# Editing a nanobody against Centrin 4

The target, Centrin 4: MASSHRTTLDQWKKKAAKVELNDTQKQEIKEAFDLFDIDGSGTIDLKELKIAMRALGFEPKKEEVKQLITEIDKEGTGTICFEDFFAIMSIKMEMLDEADRDGDGEINEEEFLKMMRKTSLY

The starting nanobody: EVQLVESGGGLVQPGGSLTLSCAASGSDFIFLISAWYRQAPGKKRELVAGITRNGYTVYADSVKGRFTISRDNAKNSVYLQMNSLRAEDTAVYYCAVALEPYGSDRHWGQGTLVTVSS

Folding the sequences together gives this model.
């Protein structure tokens, strides 16, 4: 069930490992996650994903959040761990930084997910 | 060790207002994140409002537009202004802060009861 679908999330984590964030950005991601990790368990409820992204200054659209949840929650746990959250937010921060250099500034949810899928080498 | 002292809870009528306060004692720390949580009987504790180190605020959908979180770093204090209170806001409210550089997770207050009833 999960092994082939975990390939997509594993590919996102591999891409995220190449992202260069400064220490402040890394700490901000941890702080946003920790808002919702009430038990200190290392996981948060996916219902909180949209709000957690807002704590990072993102304004994700409803469809982007739904598509992220679909790809993250292949096993139906309803949760996301910090490692996966960090990877996804790292990619989103890098893509936003590049868009700002071009002066465009925005990436829609479909374009974001397409970029994450296209950079996955099969 | 950091101690959190919460105050401001009590009994209030629907439509009323309360201000919760949370004062952190101690020294040589930096607030990373400050938040208010609540727990109603038989329910899990949930985030009500949070404020990040950089001043971004987030609110649960159920309280957006009615509650305002603020922080006064000079007084080591976090506040929750609660307006237009409803019966479903009845809960024990907890302040929580994460601090650098101590490496410990969040520090939690003792909880203060807010009861909204006519």
């Amino acid at each position: 069930m999960a092994s082939s679908h975990r390939t997509t999330l594993d590919q996102w984590k591999k891409k995220a490992a190449k992202v260069e964030l400064n220490d402040t950005q890394k700490q901000e991601i941890k702080e946003a996650f920790d808002l919702f990790d009430i038990d200190g368990s290392g996981t948060i409820d996916l219902k909180e994903l949209k709000i957690a992204m807002r704590a990072l200054g993102f304004e994700p659209k409803k469809e982007e959040v739904k598509q992220l949840i679909t790809e993250i929650d292949k096993e139906g746990t309803g949760t996301i761990c910090f490692e996966d959250f960090f990877a996804i937010m790292s990619i989103k921060m890098e893509m936003l930084d590049e868009a700002d250099r071009d002066g465009d500034g925005e990436i829609n949810e479909e374009e974001f997910l397409k970029m994450m899928r296209k950079t996955s080498l099969y | 060790e950091v101690q959190l002292v919460e105050s401001g809870g009590g009994l209030v009528q629907p439509g009323g207002s309360l201000t919760l306060s949370c004062a952190a004692s101690g020294s040589d720390f930096i607030f990373l994140i400050s938040a208010w949580y609540r727990q109603a009987p038989g329910k899990k504790r949930e985030l009500v409002a949070g404020i990040t180190r950089n001043g971004y605020t987030v609110y649960a959908d159920s309280v957006k537009g009615r509650f305002t979180i603020s922080r006064d770093n000079a007084k080591n204090s976090v506040y929750l202004q609660m307006n237009s209170l409803r019966a479903e806001d009845t809960a024990v409210y907890y302040c929580a802060v994460a601090l650098e550089p101590y490496g410990s997770d969040r520090h939690w207050g003792q909880g203060t009861l807010v009861t909204v009833s006519s």

The site on the target has an acidic helical stretch (Glu28, Glu31, Asp34), a hydrophobic patch (Leu35, Phe36), a loop from Asp37 to Gly40, and a second helical stretch from Ile51 to Leu56, followed by Gly57. The binder meets it with both its framework and its complementarity-determining regions (CDRs). Numbering is sequential along each chain and follows no antibody scheme.

All structures here are modeled, so read every binding effect as a prediction. Each candidate is made from, and compared with, the incumbent: the best design so far.

## 1. A35M, G50W, R53H

Carrying A35M, G50W and R53H, the binder is predicted to bind worse than the incumbent. Its Ala35 (CDR1) and Gly50 (CDR2) originally graze target Leu35, while Arg53 (CDR2) forms a salt bridge with target Glu31. The candidate has no reliable pose, so crowding and a lost charge pair are only possible explanations.

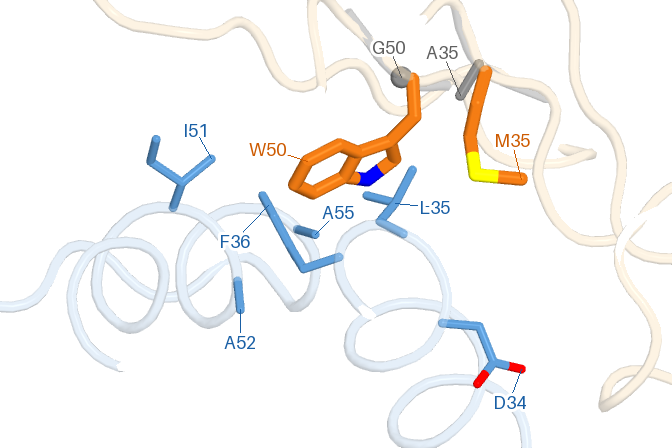
G50W and A35M near target Leu35 and Phe36, overlaid on the incumbent's pose, with old side chains gray, new ones orange and target residues blue. Only one of the repeated predictions is pictured each time, with dashes for its possible hydrogen bonds; the text goes by what most predictions agree on, which may be fewer bonds.

## 2. R106K

Predicted binding after R106K is worse than the incumbent's. In CDR3, Arg106 hydrogen-bonds to the backbone of target Asp34, Asp37 and Ile38. Lysine keeps the charge but yields no dependable pose, suggesting that arginine's broad, hydrogen-donating guanidinium group matters too.

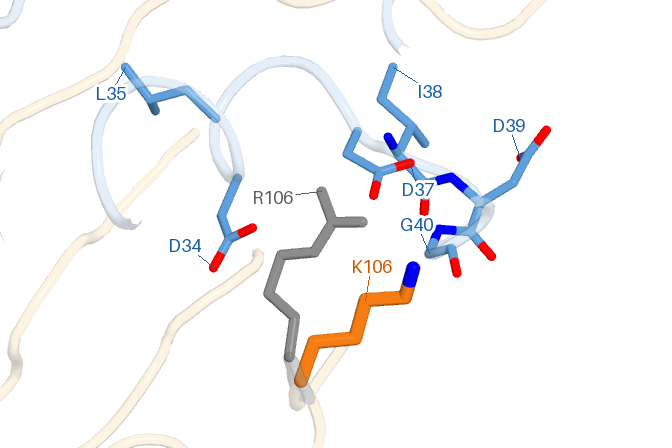
R106K beside target Asp34, Asp37 and Ile38, overlaid on the incumbent's pose.

## 3. L32Y, G50Y, R106V

L32Y, G50Y and R106V together are expected to weaken binding. Tyrosines replace Leu32 (CDR1), which skims target Gln27 and Glu31, and the tiny Gly50. Valine's side chain cannot supply the hydrogen bonds of binder Arg106, but the placement is uncertain and any of these edits could contribute.

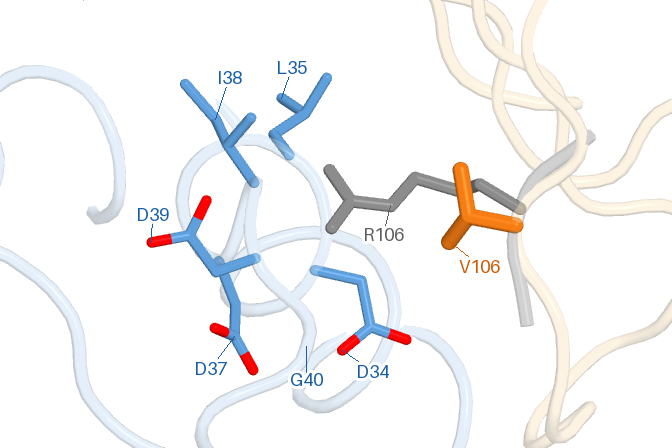
R106V against the target's Asp37–Gly40 loop, overlaid on the incumbent's pose.

## 4. L32F, I33Y, R53I

With L32F, I33Y and R53I, the binder is modeled as binding worse than the incumbent. Rings replace Leu32 and Ile33 in CDR1, the latter resting against target Glu31 and Leu35, and binder position 53 loses the charge that pairs with Glu31. No trustworthy pose emerges, and the effects cannot be separated.

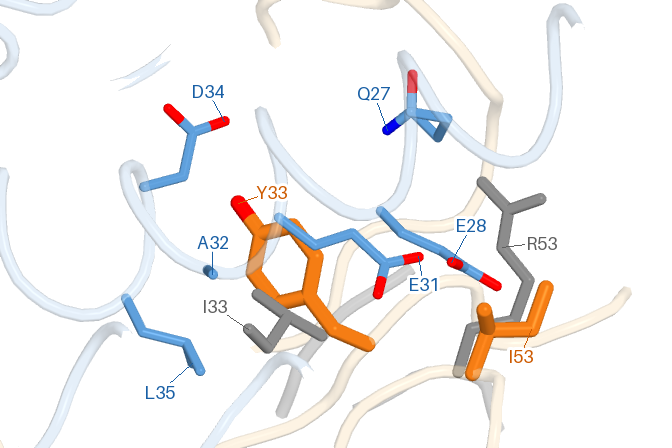
I33Y and R53I near target Glu31 and Leu35.

## 5. R106H

Computed binding after R106H falls below the incumbent's, and the binder cannot be placed reliably. Histidine is shorter than arginine and mostly neutral, so it probably cannot span the same target backbone.

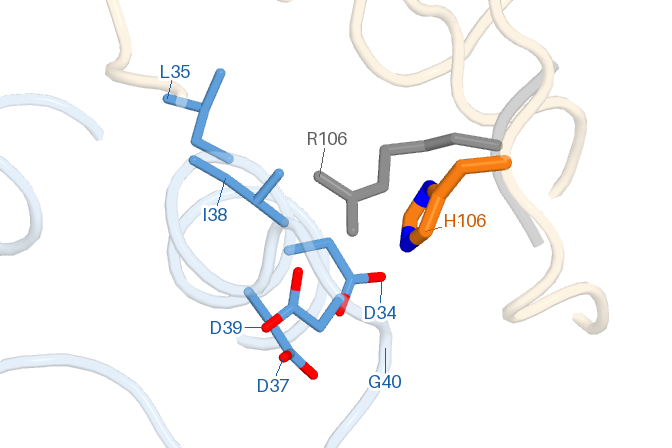
R106H near target Asp34, Asp37 and Ile38, overlaid on the incumbent's pose.

## 6. R106Q

R106Q is expected to weaken binding. Glutamine can donate hydrogen bonds, but it has less reach than arginine and no charge to complement the acidic target loop. That reading is an inference, since the new contacts are unresolved.

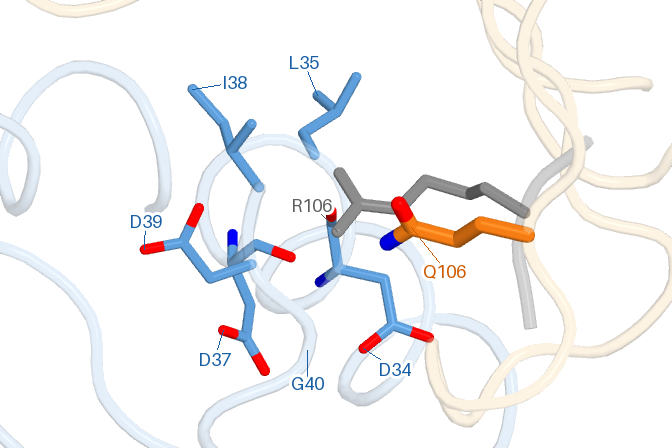
R106Q beside the target's Asp37–Gly40 loop, overlaid on the incumbent's pose.

## 7. N54A, Y56R, R106A

Carrying N54A, Y56R and R106A, the binder is predicted to bind worse, so the starting design remains the incumbent. In its CDR2, Asn54 hydrogen-bonds to target Glu28 and Tyr56 lies against target Gly57. The alanines remove the polar groups of binder Asn54 and Arg106, a plausible cost, though no credible pose confirms it.

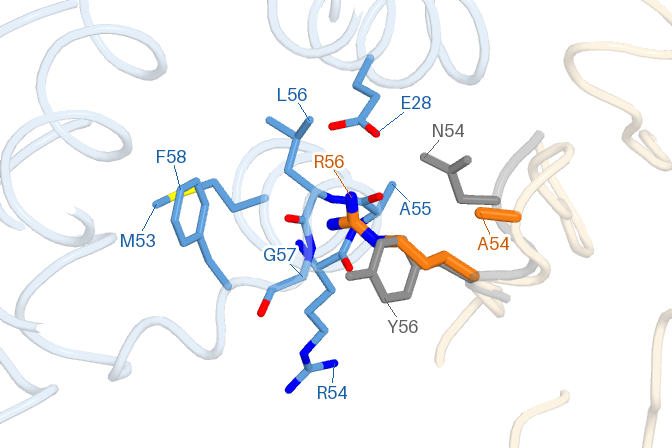
Y56R and N54A near target Gly57 and Glu28, overlaid on the incumbent's pose.

## 8. A98L

Predicted binding after A98L is far better than the incumbent's, and the edit is carried forward. In CDR3, Ala98 has no consistent target contact, while Leu98 just brushes target Asp34. So light a contact does not explain so large a gain; the longer side chain may fill space or steady the loop.

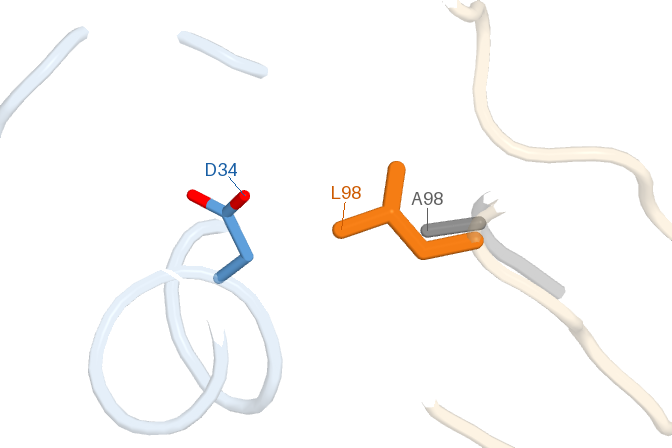
A98L beside target Asp34.

## 9. Y56R, P101S, R106Q

Y56R, P101S and R106Q are expected to weaken binding greatly. In the new incumbent, Tyr56 rests on target Ala55, Leu56 and Gly57, Pro101 (CDR3) makes no lasting contact, and Arg106 also packs against target Ile38. The candidate's pose is unresolved. R106Q, unfavorable alone earlier, is a suspect, but the others may contribute.

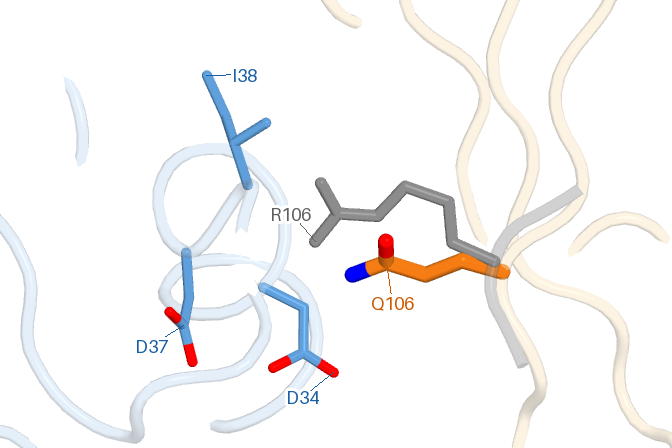
R106Q near target Asp34, Asp37 and Ile38, overlaid on the incumbent's pose.

## 10. V58T, L98W, R106Q

With V58T, L98W and R106Q, the binder is modeled as binding far worse than the incumbent. Val58 (CDR2) nestles against target Ile51, Arg54 and Ala55. Threonine adds polarity there, tryptophan adds bulk near target Asp34, and binder Arg106 is lost again. No reliable pose helps divide the blame.

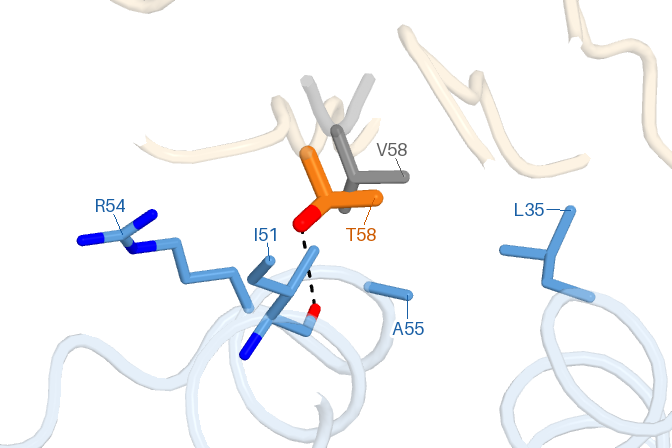
V58T among target Ile51, Arg54 and Ala55.

## 11. V58E

Computed binding after V58E is far worse than the incumbent's. Glutamate might seem a partner for target Arg54, but no convincing complex results. Valine also contacts target Ile51 and Ala55, so the likely problem is a longer, charged side chain in a snug, largely nonpolar spot.

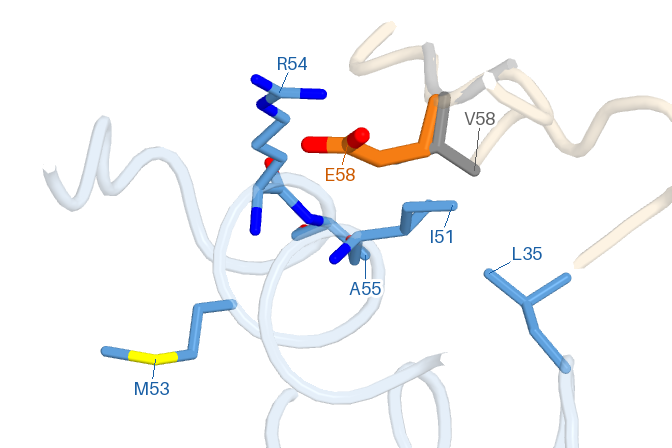
V58E near target Ile51, Arg54 and Ala55, overlaid on the incumbent's pose.

## 12. I30S, S34A, N54A

I30S, S34A and N54A are expected to weaken binding sharply. Binder Ala54 only grazes target Glu28, where asparagine makes a hydrogen bond. That is the visible loss, although CDR1 positions 30 and 34, which lack steady target contacts before and after, could act through loop shape.

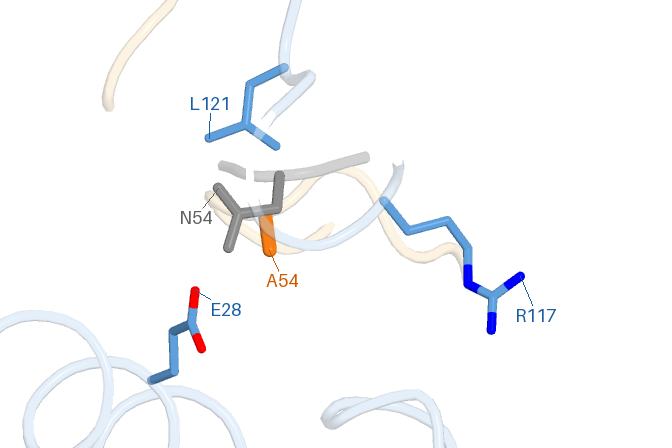
N54A with target Glu28, Arg117 and Leu121, the incumbent overlaid on the candidate's pose.

## 13. R53K, Y56T, R106N

Carrying R53K, Y56T and R106N, the binder is predicted to bind far worse than the incumbent. The edits shorten the side chains that meet target Glu31, Ala55 to Gly57, and the backbone around Asp37, respectively. Lost reach may be responsible, but the new arrangement is too uncertain to tell.

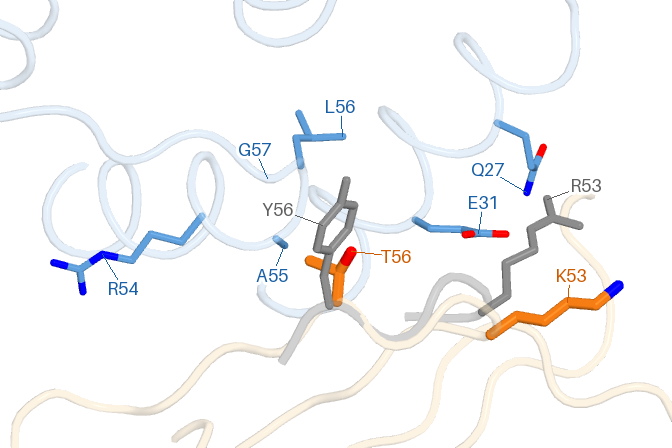
Y56T and R53K near target Gly57 and Glu31, overlaid on the incumbent's pose.

## 14. I33Y, Y56R, L98N

Predicted binding after I33Y, Y56R and L98N is better than the incumbent's, and all three are carried forward. Binder Tyr33 keeps isoleucine's contacts with target Glu31 and Leu35 and extends to Asp34. Binder Arg56 preserves tyrosine's packing and adds a hydrogen bond to the backbone of target Ala55, while Asn98 turns a glancing contact with target Asp34 into a hydrogen bond.

Elsewhere, framework Asp61 gains a salt bridge with target Arg54, and binder Thr52 leaves target Ala55. No edit can take sole credit. I33Y and Y56R also appear in earlier losing candidates, so a losing combination does not condemn each member.

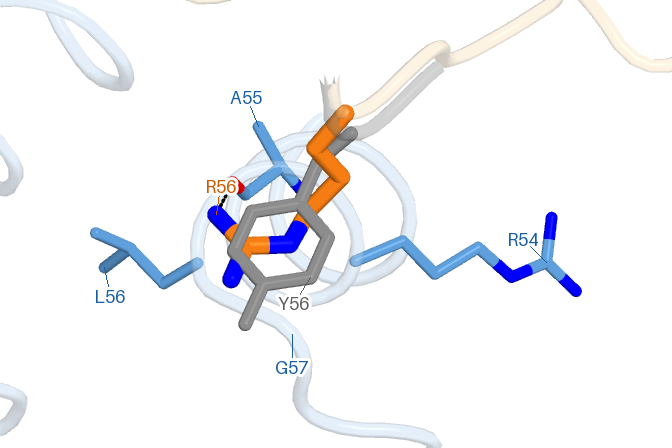
Y56R beside target Ala55, Leu56 and Gly57.

## 15. N98D

N98D is expected to weaken binding greatly. Aspartate has nearly asparagine's shape, but it loses the hydrogen bond to target Asp34 and probably repels that residue. Farther away, binder Arg56 loses target Ala55 and binder Asp61 loses its salt bridge, although binder Thr52 regains its contact.

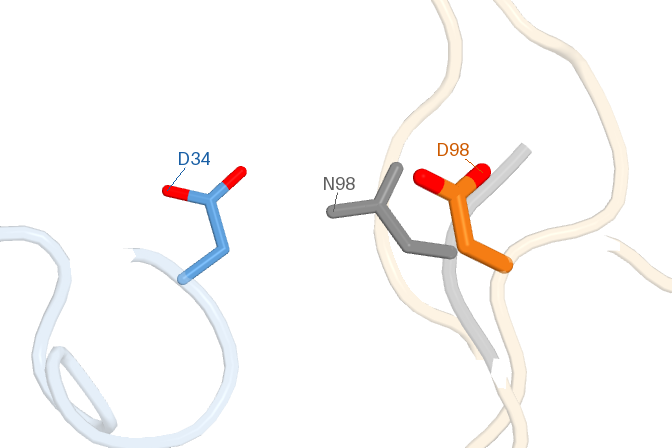
N98D beside target Asp34.

## 16. N98R

With N98R, the binder is predicted to bind about like the incumbent, so Asn98 stays. A salt bridge to target Asp34 replaces the hydrogen bond, and binder Arg106 also pairs with that aspartate. The cost of desolvating and ordering a long, charged side chain may offset the added attraction.

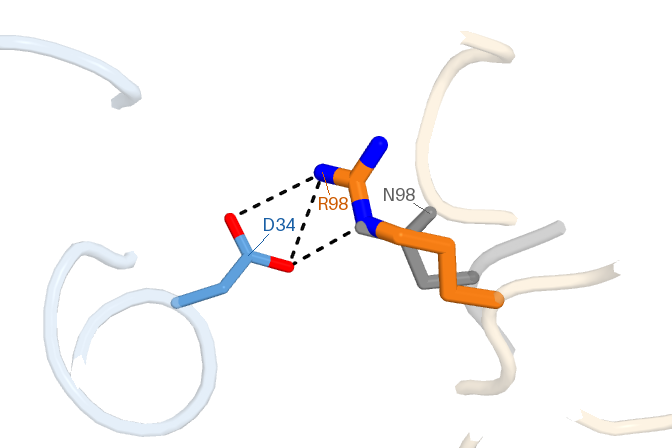
N98R beside target Asp34.

## 17. R106Y

Computed binding after R106Y is far worse than the incumbent's. Tyrosine still leans on target Ile38 and hydrogen-bonds to the backbone of Asp34, but the backbone bonds to Asp37 and Ile38 disappear. As with the other replacements here, arginine's hold across the loop appears hard to reproduce.

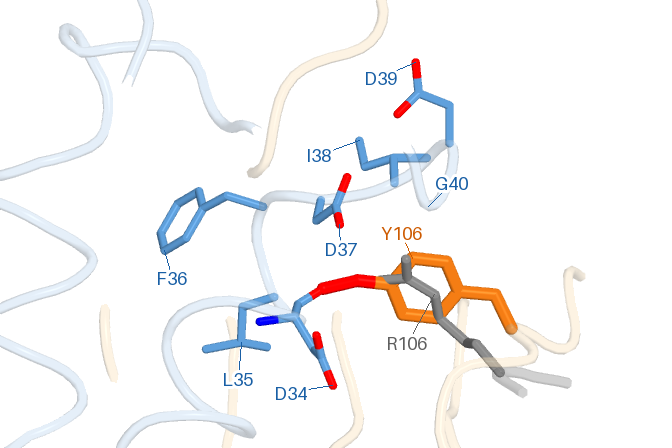
R106Y near target Asp34, Asp37 and Ile38.

## 18. Y33N

Y33N is expected to weaken binding. Asparagine still meets target Glu31 and Leu35 and adds a hydrogen bond to the Glu31 backbone, but no longer reaches Asp34. Binder Thr52 regains target Ala55, while binder Arg106 lets go of target Asp37 and Ile38. The larger side chain may help seat the binder so that CDR3 reaches the loop.

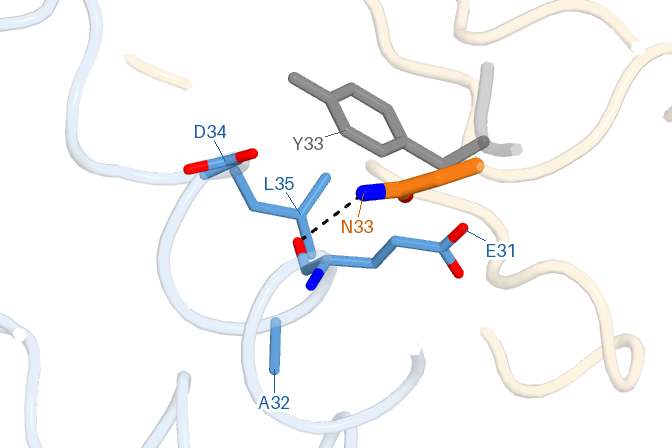
Y33N near target Glu31, Asp34 and Leu35.

## 19. L32Y, R53Y, R106S

Carrying L32Y, R53Y and R106S, the binder is predicted to bind far worse than the incumbent. Its Leu32 only skims target Glu31, whereas its Arg53 pairs with that glutamate and lies against target Gln27. Removing both arginines from an acidic surface is a plausible cause, though the pose is unreliable and no edit is isolated.

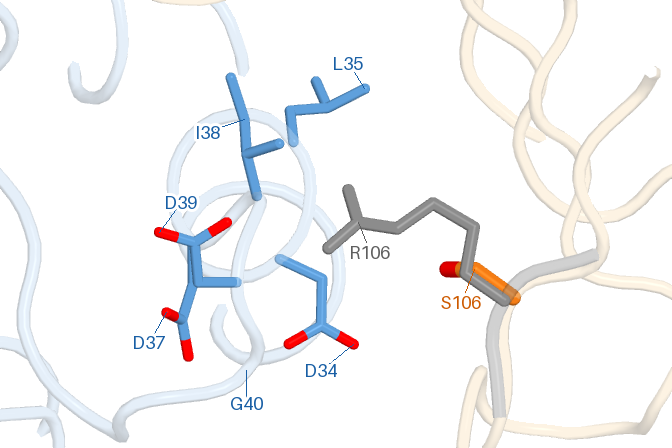
R106S beside the target's Asp37–Gly40 loop, overlaid on the incumbent's pose.

## What the target wants

The best design overall is candidate 14: EVQLVESGGGLVQPGGSLTLSCAASGSDFIFLYSAWYRQAPGKKRELVAGITRNGRTVYADSVKGRFTISRDNAKNSVYLQMNSLRAEDTAVYYCAVNLEPYGSDRHWGQGTLVTVSS

It differs from the start by I33Y, Y56R and A98N and is predicted to bind far better, with moderate confidence in the modeled interface.

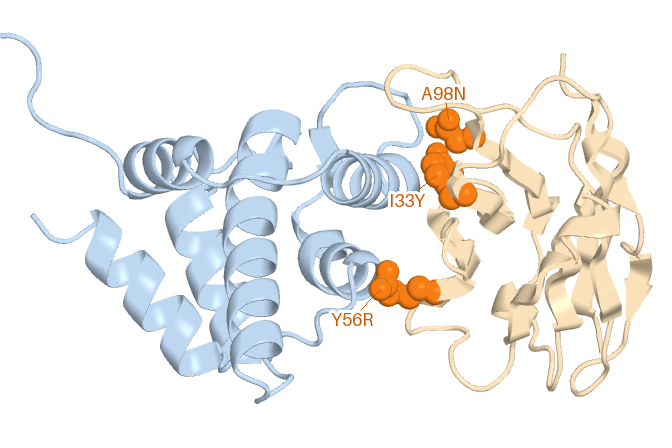
The final complex, with the target pale blue, the binder pale orange and side chains that differ from the start as orange spheres.

The predictions favor hydrogen-bond donors and positive charge facing the target's acidic helix and loop. The clearest case is binder Arg106 on the loop backbone, since every candidate replacing it fares worse. At binder position 98, asparagine and arginine suit target Asp34 about equally, and leucine outperforms alanine. Binder Arg53 and Asn54 engage target Glu31 and Glu28, though neither is edited alone.

They also favor close packing: tyrosine at binder position 33 over target Leu35, compact nonpolar valine at 58, and, as part of a combination, arginine at 56 along target Ala55 to Gly57. Framework Tyr37, Arg45, Leu47 and Trp108, all unedited, cover target Leu35, Phe36 and Ile38. The modeled results argue against acidic side chains at binder positions 58 and 98, shrinking Tyr33 to asparagine, and replacing Arg106, even with lysine.